# Nanobody replacements against a Bradyrhizobium regulator of competence-specific genes

Target, the regulator of competence-specific genes from Bradyrhizobium (possibly a single domain): MNREFLIDLFADFGPVAIRKMFSGYGISADGVNFALALRAGLFFRADEVTIPDFEAEGSKPFQYATRAKTVVVNSYWELPARLFDDSEELSQWARAALAAAQRAKVKKRPKLKKAAKKVAKKPPANKRTIKKAVRRVGKGA

Starting nanobody, numbered sequentially along the chain: QVQLQESGGGLVQAGGSLRLSCAVSGITFSDAILYWYRQAPGKQRELVAIIFISGMETYADSAKGRFTISRDNTKNTVYLQMDNLKPEDTAVYYCNARYQGNRYWGQGTQVTVSS

Predicted starting complex, target first:
Amino acid sequence: MNREFLIDLFADFGPVAIRKMFSGYGISADGVNFALALRAGLFFRADEVTIPDFEAEGSKPFQYATRAKTVVVNSYWELPARLFDDSEELSQWARAALAAAQRAKVKKRPKLKKAAKKVAKKPPANKRTIKKAVRRVGKGA
Amino acid sequence: QVQLQESGGGLVQAGGSLRLSCAVSGITFSDAILYWYRQAPGKQRELVAIIFISGMETYADSAKGRFTISRDNTKNTVYLQMDNLKPEDTAVYYCNARYQGNRYWGQGTQVTVSS
């Protein structure tokens, strides 16, 4: 799969950004990575909400072999092959994949409101250079 | 053995509303992806909406903001609420299910929107 093919494939979904990677292409919309175009196929971001849809199609997660084991990347599942010929439905699956990627992004980021509240009230007064210097002085380097 | 039966079509004035239903039997309904398609005379069938197994809804551009797909897993039924109908919405509407790698179609229900 090349860049021009991928742009055409997502034409009904809307504009995508395509980034070349060592193993293929990363595909993003609204600054969020939602698909991978690899030698093994086209894989959409998935999570516990969307994985059942891929299973209903008989799709599998991306996986690769290492010397020690087979690694399964459960966050990316293969796009059903039939959708390459159905851009209308592919667009809807892409929207679901973007939503899954957005949910994953929210889960990974600490909540700003909670962090700001706790940190601001417990004064890093205890994080002052004096306390760190006491630790170093205690060791005598 | 798998059956999909649409109902709720009919004649409606522009700006009006209809609710389509599709009763499904012969599969585990909660494990199926449900679709609405439509086909106007002389045109290709087009996707209207999908409701995924999770209940996530997606819509074709022509349906956004006017149509709502929903599912009731206790009644094995998928719905399409169509509001602010326009003459270009005139078509036969088909429900469709994807289940265990197979696709199943209903017989369709006619929706006619008069100006």
């Amino acid at each position: 799969m090349n860049r021009e093919f991928l742009i055409d494939l997502f034409a009904d979904f809307g504009p995508v950004a395509i980034r070349k990677m060592f193993s293929g292409y990363g595909i993003s919309a609204d600054g969020v990575n939602f698909a991978l175009a690899l030698r093994a196929g086209l894989f959409f971001r998935a999570d516990e909400v969307t994985i059942p849809d891929f299973e209903a199609e008989g799709s599998k997660p991306f996986q690769y072999a290492t010397r020690a084991k087979t690694v399964v990347v459960n966050s990316y599942w293969e796009l059903p092959a039939r959708l390459f010929d159905d851009s209308e439905e592919l667009s809807q699956w892409a929207r679901a994949a973007l939503a899954a990627a957005q949910r994953a992004k929210v889960k990974k980021r600490p909540k700003l409101k909670k962090a700001a509240k706790k940190v601001a009230k417990k004064p890093p007064a205890n994080k002052r250079t004096i306390k760190k210097a006491v630790r170093r002085v205690g060791k005598g380097a | 053995q798998v059956q999909l039966q649409e109902s709720g079509g009919g004649l409606v004035q522009a700006g009006g509303s209809l609710r389509l239903s599709c009763a499904v039997s012969g599969i585990t309904f909660s494990d199926a992806i449900l679709y609405w398609y439509r086909q106007a005379p002389g045109k290709q069938r087009e996707l209207v909406a999908i409701i995924f197994i999770s209940g996530m809804e997606t819509y074709a551009d022509s349906a956004k903001g006017r149509f709502t797909i929903s599912r009731d897993n206790t009644k094995n039924t998928v719905y399409l609420q169509m509001d602010n109908l326009k003459p270009e919405d005139t078509a036969v509407y088909y429900c469709n299910a994807r289940y265990q790698g197979n696709r199943y179609w209903g017989q369709g229900t006619q929706v006619t929107v008069s100006s």

All structures and binding effects described here are predicted by computation rather than measured in a laboratory.

## Round 1: F52→L

In a word, the prediction for F52→L is worse, and by a large margin. In the starting design, F52 in the binder's CDR2 lies against target D53, W93 and A96. With leucine, no reliable binding arrangement emerges. Leucine is hydrophobic but lacks the broad, flat ring, which may be needed to span these residues. The starting design remains the baseline.

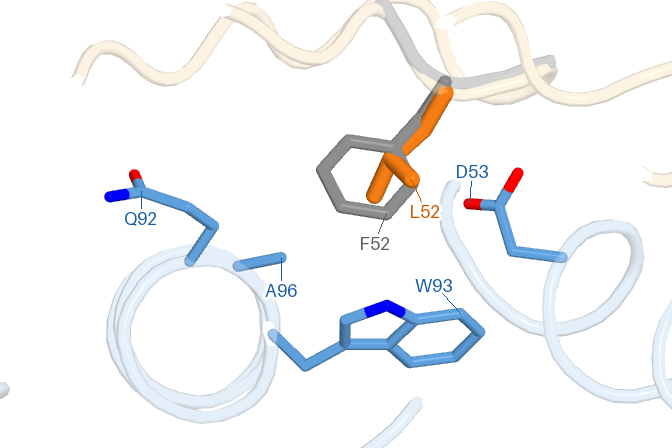
F52→L, with the variant overlaid on the earlier pose, showing the old side chain in gray, the new one in orange and target D53, Q92, W93 and A96 in blue. Throughout, dashed lines are the polar contacts of just the one model drawn; the description keeps to bonds found in a majority of the models.

## Round 2: M56→V

The predicted binding outcome for M56→V, relative to the baseline, is a large gain. Methionine at this CDR2 position rests on target A96, whereas valine only grazes V49, T50 and A96. Elsewhere in the binder, S54 gains backbone and side-chain hydrogen bonds to target D53, I33 loosens from target D53 and W93, and Y35 loses its hydrogen bond to target R82.

Since valine itself makes little contact, its benefit may be indirect: a short, branched side chain could let CDR2 settle more comfortably against the target. The replacement enters the baseline.

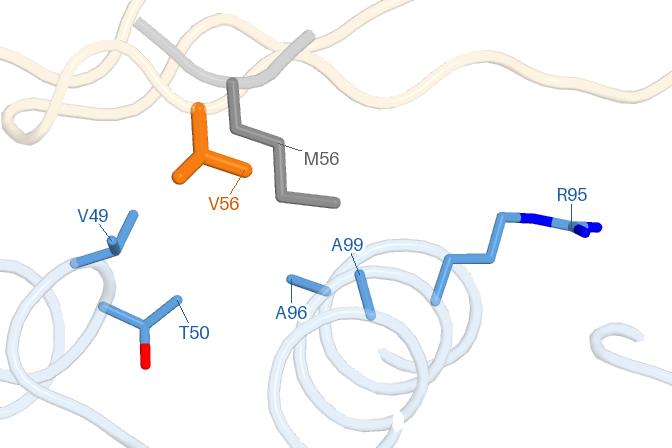
M56→V near target V49, T50, R95, A96 and A99.

## Round 3: Y59→D

Y59→D appears detrimental to predicted binding. The backbone of Y59 in CDR2 forms a hydrogen bond with target Q92, but aspartate hardly reaches that residue, and the binder shifts. Binder I33 and Y35 recover the contacts lost in round 2, while L47 loses its backbone hydrogen bond to target E88 and S54 loses both bonds to target D53.

Aspartate has the same backbone groups as tyrosine, so the aromatic side chain probably helps to position this stretch of chain. The baseline keeps Y59.

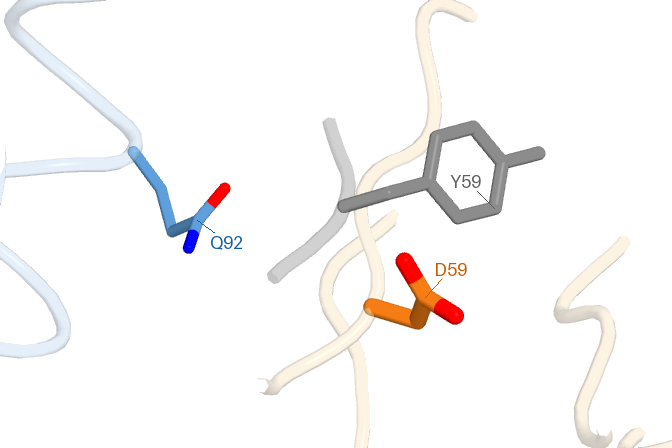
Y59→D beside target Q92.

## Round 4: I33→L

Summed up in a word, I33→L is predicted to be worse. In the baseline, I33 in CDR1 makes only glancing contact with target E57, R82 and W93. Leucine sits more firmly on E57 and W93, and the pose changes. Binder Y35 gains hydrogen bonds to target E57 and R82, and I53 gains contact with target P52. However, binder L47 loses both its packing and its backbone bond with target E88, and S54 loses its backbone bond to target D53.

Closer local packing seems to come at the expense of contacts elsewhere. I33 is retained.

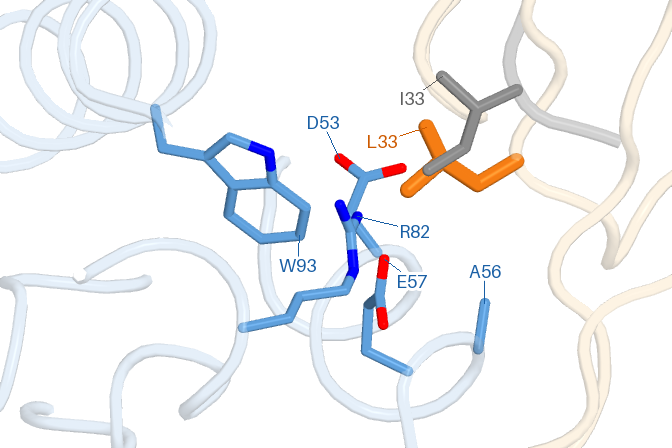
I33→L among target D53, A56, E57, R82 and W93.

## Round 5: V56→L

Against the baseline, the computed outcome for V56→L is a loss. Leucine exchanges valine's light contacts with target V49, T50 and A96 for firmer packing on A96, much as methionine had. Binder S54 also gains a hydrogen bond to the backbone of target V49.

These added contacts do not explain the decline. Both longer side chains fare worse than valine, which suggests that the site favors a compact residue. V56 stays.

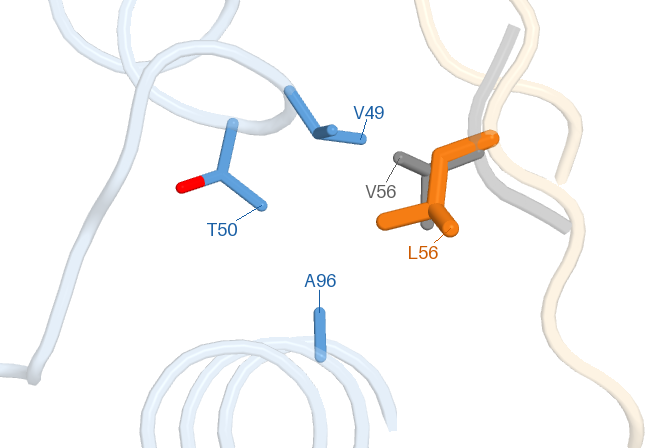
V56→L near target V49, T50 and A96.

## Round 6: F52→L

F52→L, now on the V56 background, appears strongly detrimental to modelled binding. Here the binder's phenylalanine lies against target D53 and W93, and leucine again yields no dependable pose. The same result on two backgrounds supports the inference that an aliphatic side chain cannot readily stand in for the ring beside W93. The baseline is unchanged.

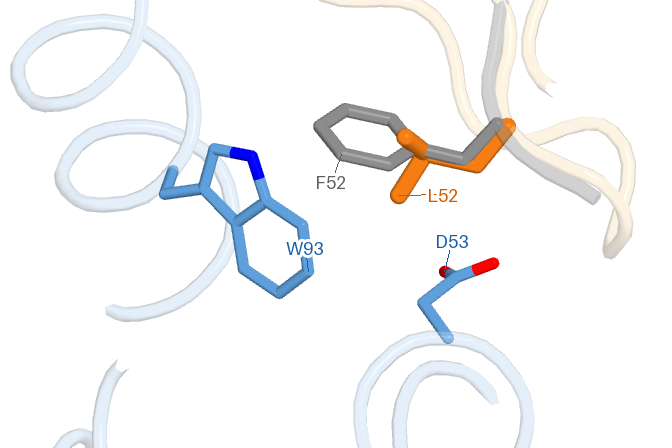
F52→L overlaid on the earlier pose, with target D53 and W93.

## Round 7: V56→D

In short, V56→D is predicted to be far worse. Valine skims target V49, T50 and A96, while the aspartate variant cannot be placed on the target with confidence. Aspartate is also compact, so size alone is insufficient. A carboxylate is probably costly to desolvate on this largely nonpolar patch, and target D53 nearby may repel it. Valine is kept.

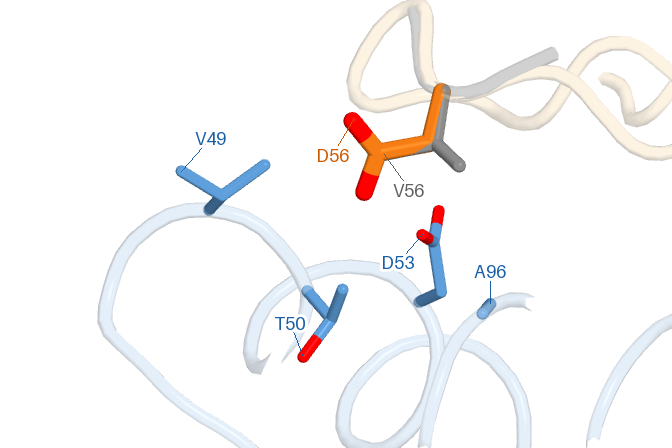
V56→D overlaid on the earlier pose, with target V49, T50, D53 and A96.

## Round 8: T58→N

The expected binding outcome for T58→N is a large loss relative to the baseline. T58 in CDR2 both packs against target Q92 and forms a hydrogen bond with it. Asparagine gives no well-defined complex. Although it can form hydrogen bonds, its polar groups extend farther from the backbone and it lacks threonine's methyl group, so it may be unable to reproduce the fit. T58 remains.

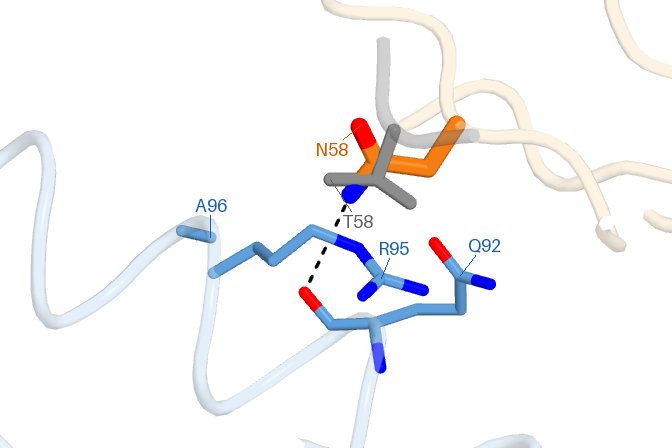
T58→N near target Q92, R95 and A96.

## Round 9: T58→V

T58→V appears highly detrimental to predicted binding. Valine preserves the packing on target Q92 but cannot make the hydrogen bond, and the binder moves. Its I33 gains contact with target D53, A56 and W93, while L47 loses its backbone bond to target E88 and S54 loses both bonds to target D53.

Valine retains threonine's shape without the hydroxyl, and asparagine offers polarity in a different shape. Together, the two results suggest that the site needs both features. The baseline keeps threonine.

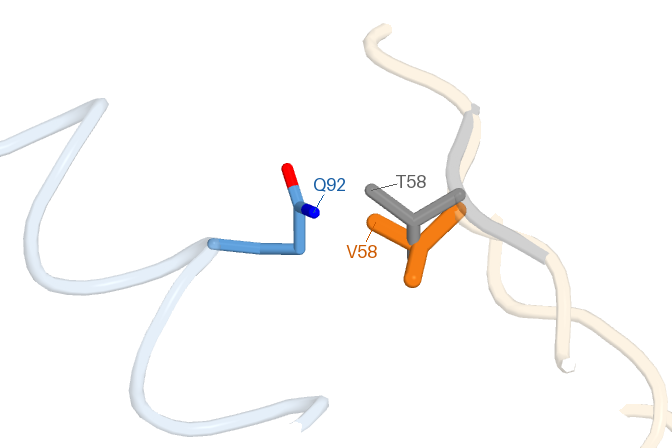
T58→V beside target Q92, with the old binder overlaid on the new pose.

## Round 10: G101→R

In a word, the prediction for G101→R is better. In the baseline, G101 in CDR3 has no persistent contact with the target. Arginine forms a hydrogen bond to the backbone of target E57, at the end of a helix. Its long side chain plausibly extends the interface to a group that glycine does not engage, and its positive charge may suit this acidic neighborhood. R101 joins V56 in the baseline.

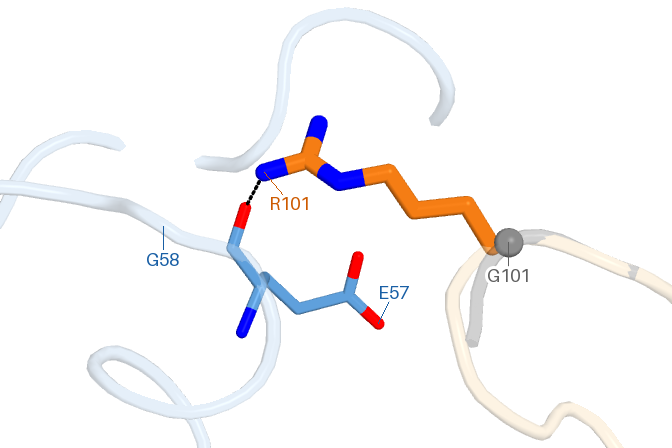
G101→R near target E57 and G58.

## Round 11: S54→K

With the baseline as the point of comparison, the modelled outcome for S54→K is a gain. Serine at this CDR2 position makes backbone and side-chain hydrogen bonds to target D53. Lysine gives up both and lies against target V49 and P52 instead. Binder I33 regains its packing on target D53 and W93, and F52 regains target A96, while I50 loses contact with target E89.

The serine bonds are therefore dispensable in the model. The gain may owe more to the resettling of neighboring residues than to lysine's own contacts, and no salt bridge appears for it. K54 is carried forward.

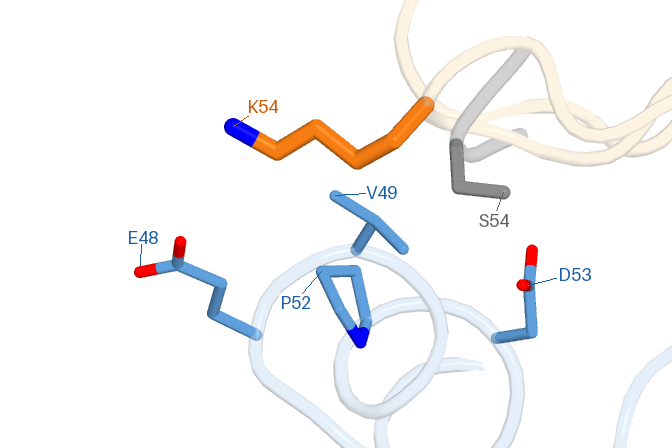
S54→K near target E48, V49, P52 and D53.

## Round 12: I33→L

On the current baseline, I33→L appears inconsequential for predicted binding. Isoleucine now rests on target D53 and W93, and leucine keeps only the W93 contact. The shift in pose seen in round 4 does not recur, which suggests that the effect of this replacement depends on the surrounding design. With no advantage for leucine, I33 stays.

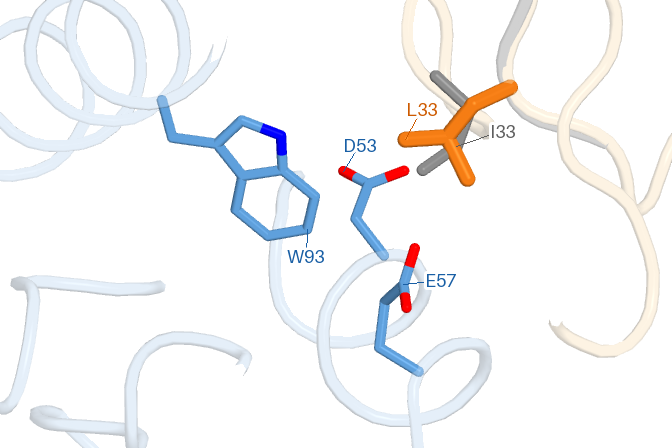
I33→L near target D53, E57 and W93.

## Round 13: F52→K

Put briefly, F52→K is predicted to be far worse. Binder F52 covers target D53, W93 and A96, and the lysine variant finds no convincing pose. Lysine could in principle pair with D53, but a flexible, charged chain is probably a poor partner for W93 and A96. As with leucine, the result points to a need for the aromatic ring. The baseline keeps F52.

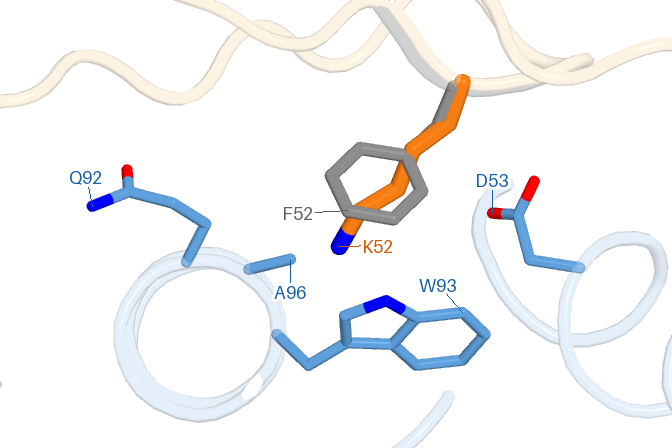
F52→K overlaid on the earlier pose, with target D53, Q92, W93 and A96.

## Round 14: I33→T

The computed binding outcome for I33→T, compared with the baseline, is a wash. Threonine trades isoleucine's packing on target D53 and W93 for a hydrogen bond to D53, and binder V56 loses its packing on target A96. The new polar contact may roughly offset the lost nonpolar ones, consistent with a position that borders both an acidic and an aromatic residue. I33 is retained.

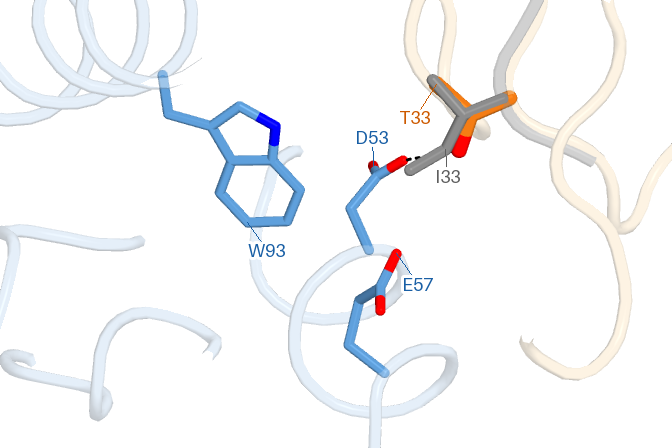
I33→T near target D53, E57 and W93.

## Round 15: K54→G

K54→G appears to make little difference to predicted binding. Lysine lies against target V49 and P52, whereas glycine only brushes V49 and D53. Because removing the side chain has so little effect, neither its charge nor its packing seems essential. The gain in round 11 may instead reflect the removal of serine and the loop arrangement it favored. The baseline keeps K54.

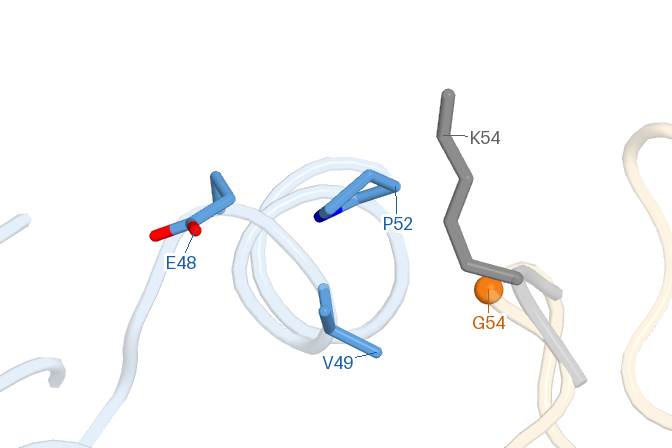
K54→G near target E48, V49 and P52.

## Final design and target preferences

The best design overall carries M56→V, G101→R and S54→K: QVQLQESGGGLVQAGGSLRLSCAVSGITFSDAILYWYRQAPGKQRELVAIIFIKGVETYADSAKGRFTISRDNTKNTVYLQMDNLKPEDTAVYYCNARYQRNRYWGQGTQVTVSS

It is predicted to bind far better than the starting design, and its interface is modelled with confidence.

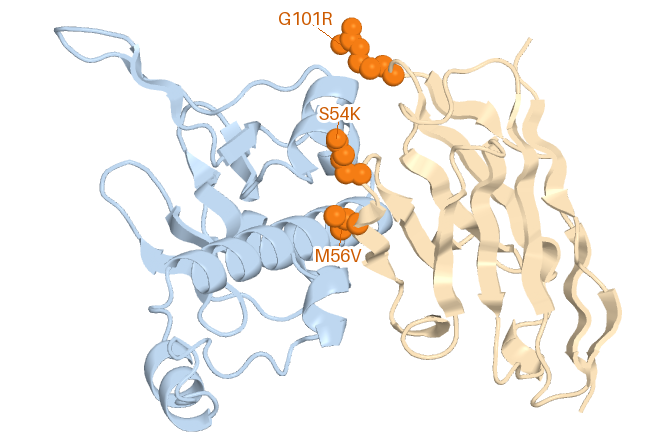
The final complex, with the target in pale blue, the binder in pale orange and the side chains that differ from the start as orange spheres.

The predictions favor a binder whose CDR2 fits closely against the helical surface formed by target D53, Q92, W93 and A96. They call for phenylalanine at binder position 52, threonine at 58 to supply both packing and a hydrogen bond to target Q92, and tyrosine at 59, whose backbone bonds to the same residue. Position 56 does best with compact, nonpolar valine. At 101, arginine is favored over glycine and rests on target E57 in the final model.

Further contacts, not tested by replacement, surround this core. Binder Y35 and L47 engage target E89, L47 also holds E88, I50 lies on Q92, and I53 meets P52 and D53. Salt bridges join binder D61, R98 and R103 to target R95, E57 and E89, respectively.

Binder positions 33 and 54 are more permissive. In the final background, leucine or threonine roughly matches isoleucine at 33, and glycine matches lysine at 54, where serine is less favorable. The predictions argue against removing the ring at 52, using a longer or acidic residue at 56, changing the shape or hydroxyl at 58, or placing aspartate at 59. They also disfavor displacing the binder: every shifted pose loses the backbone bond from binder L47 to target E88 and is predicted to bind less well, despite gaining other contacts.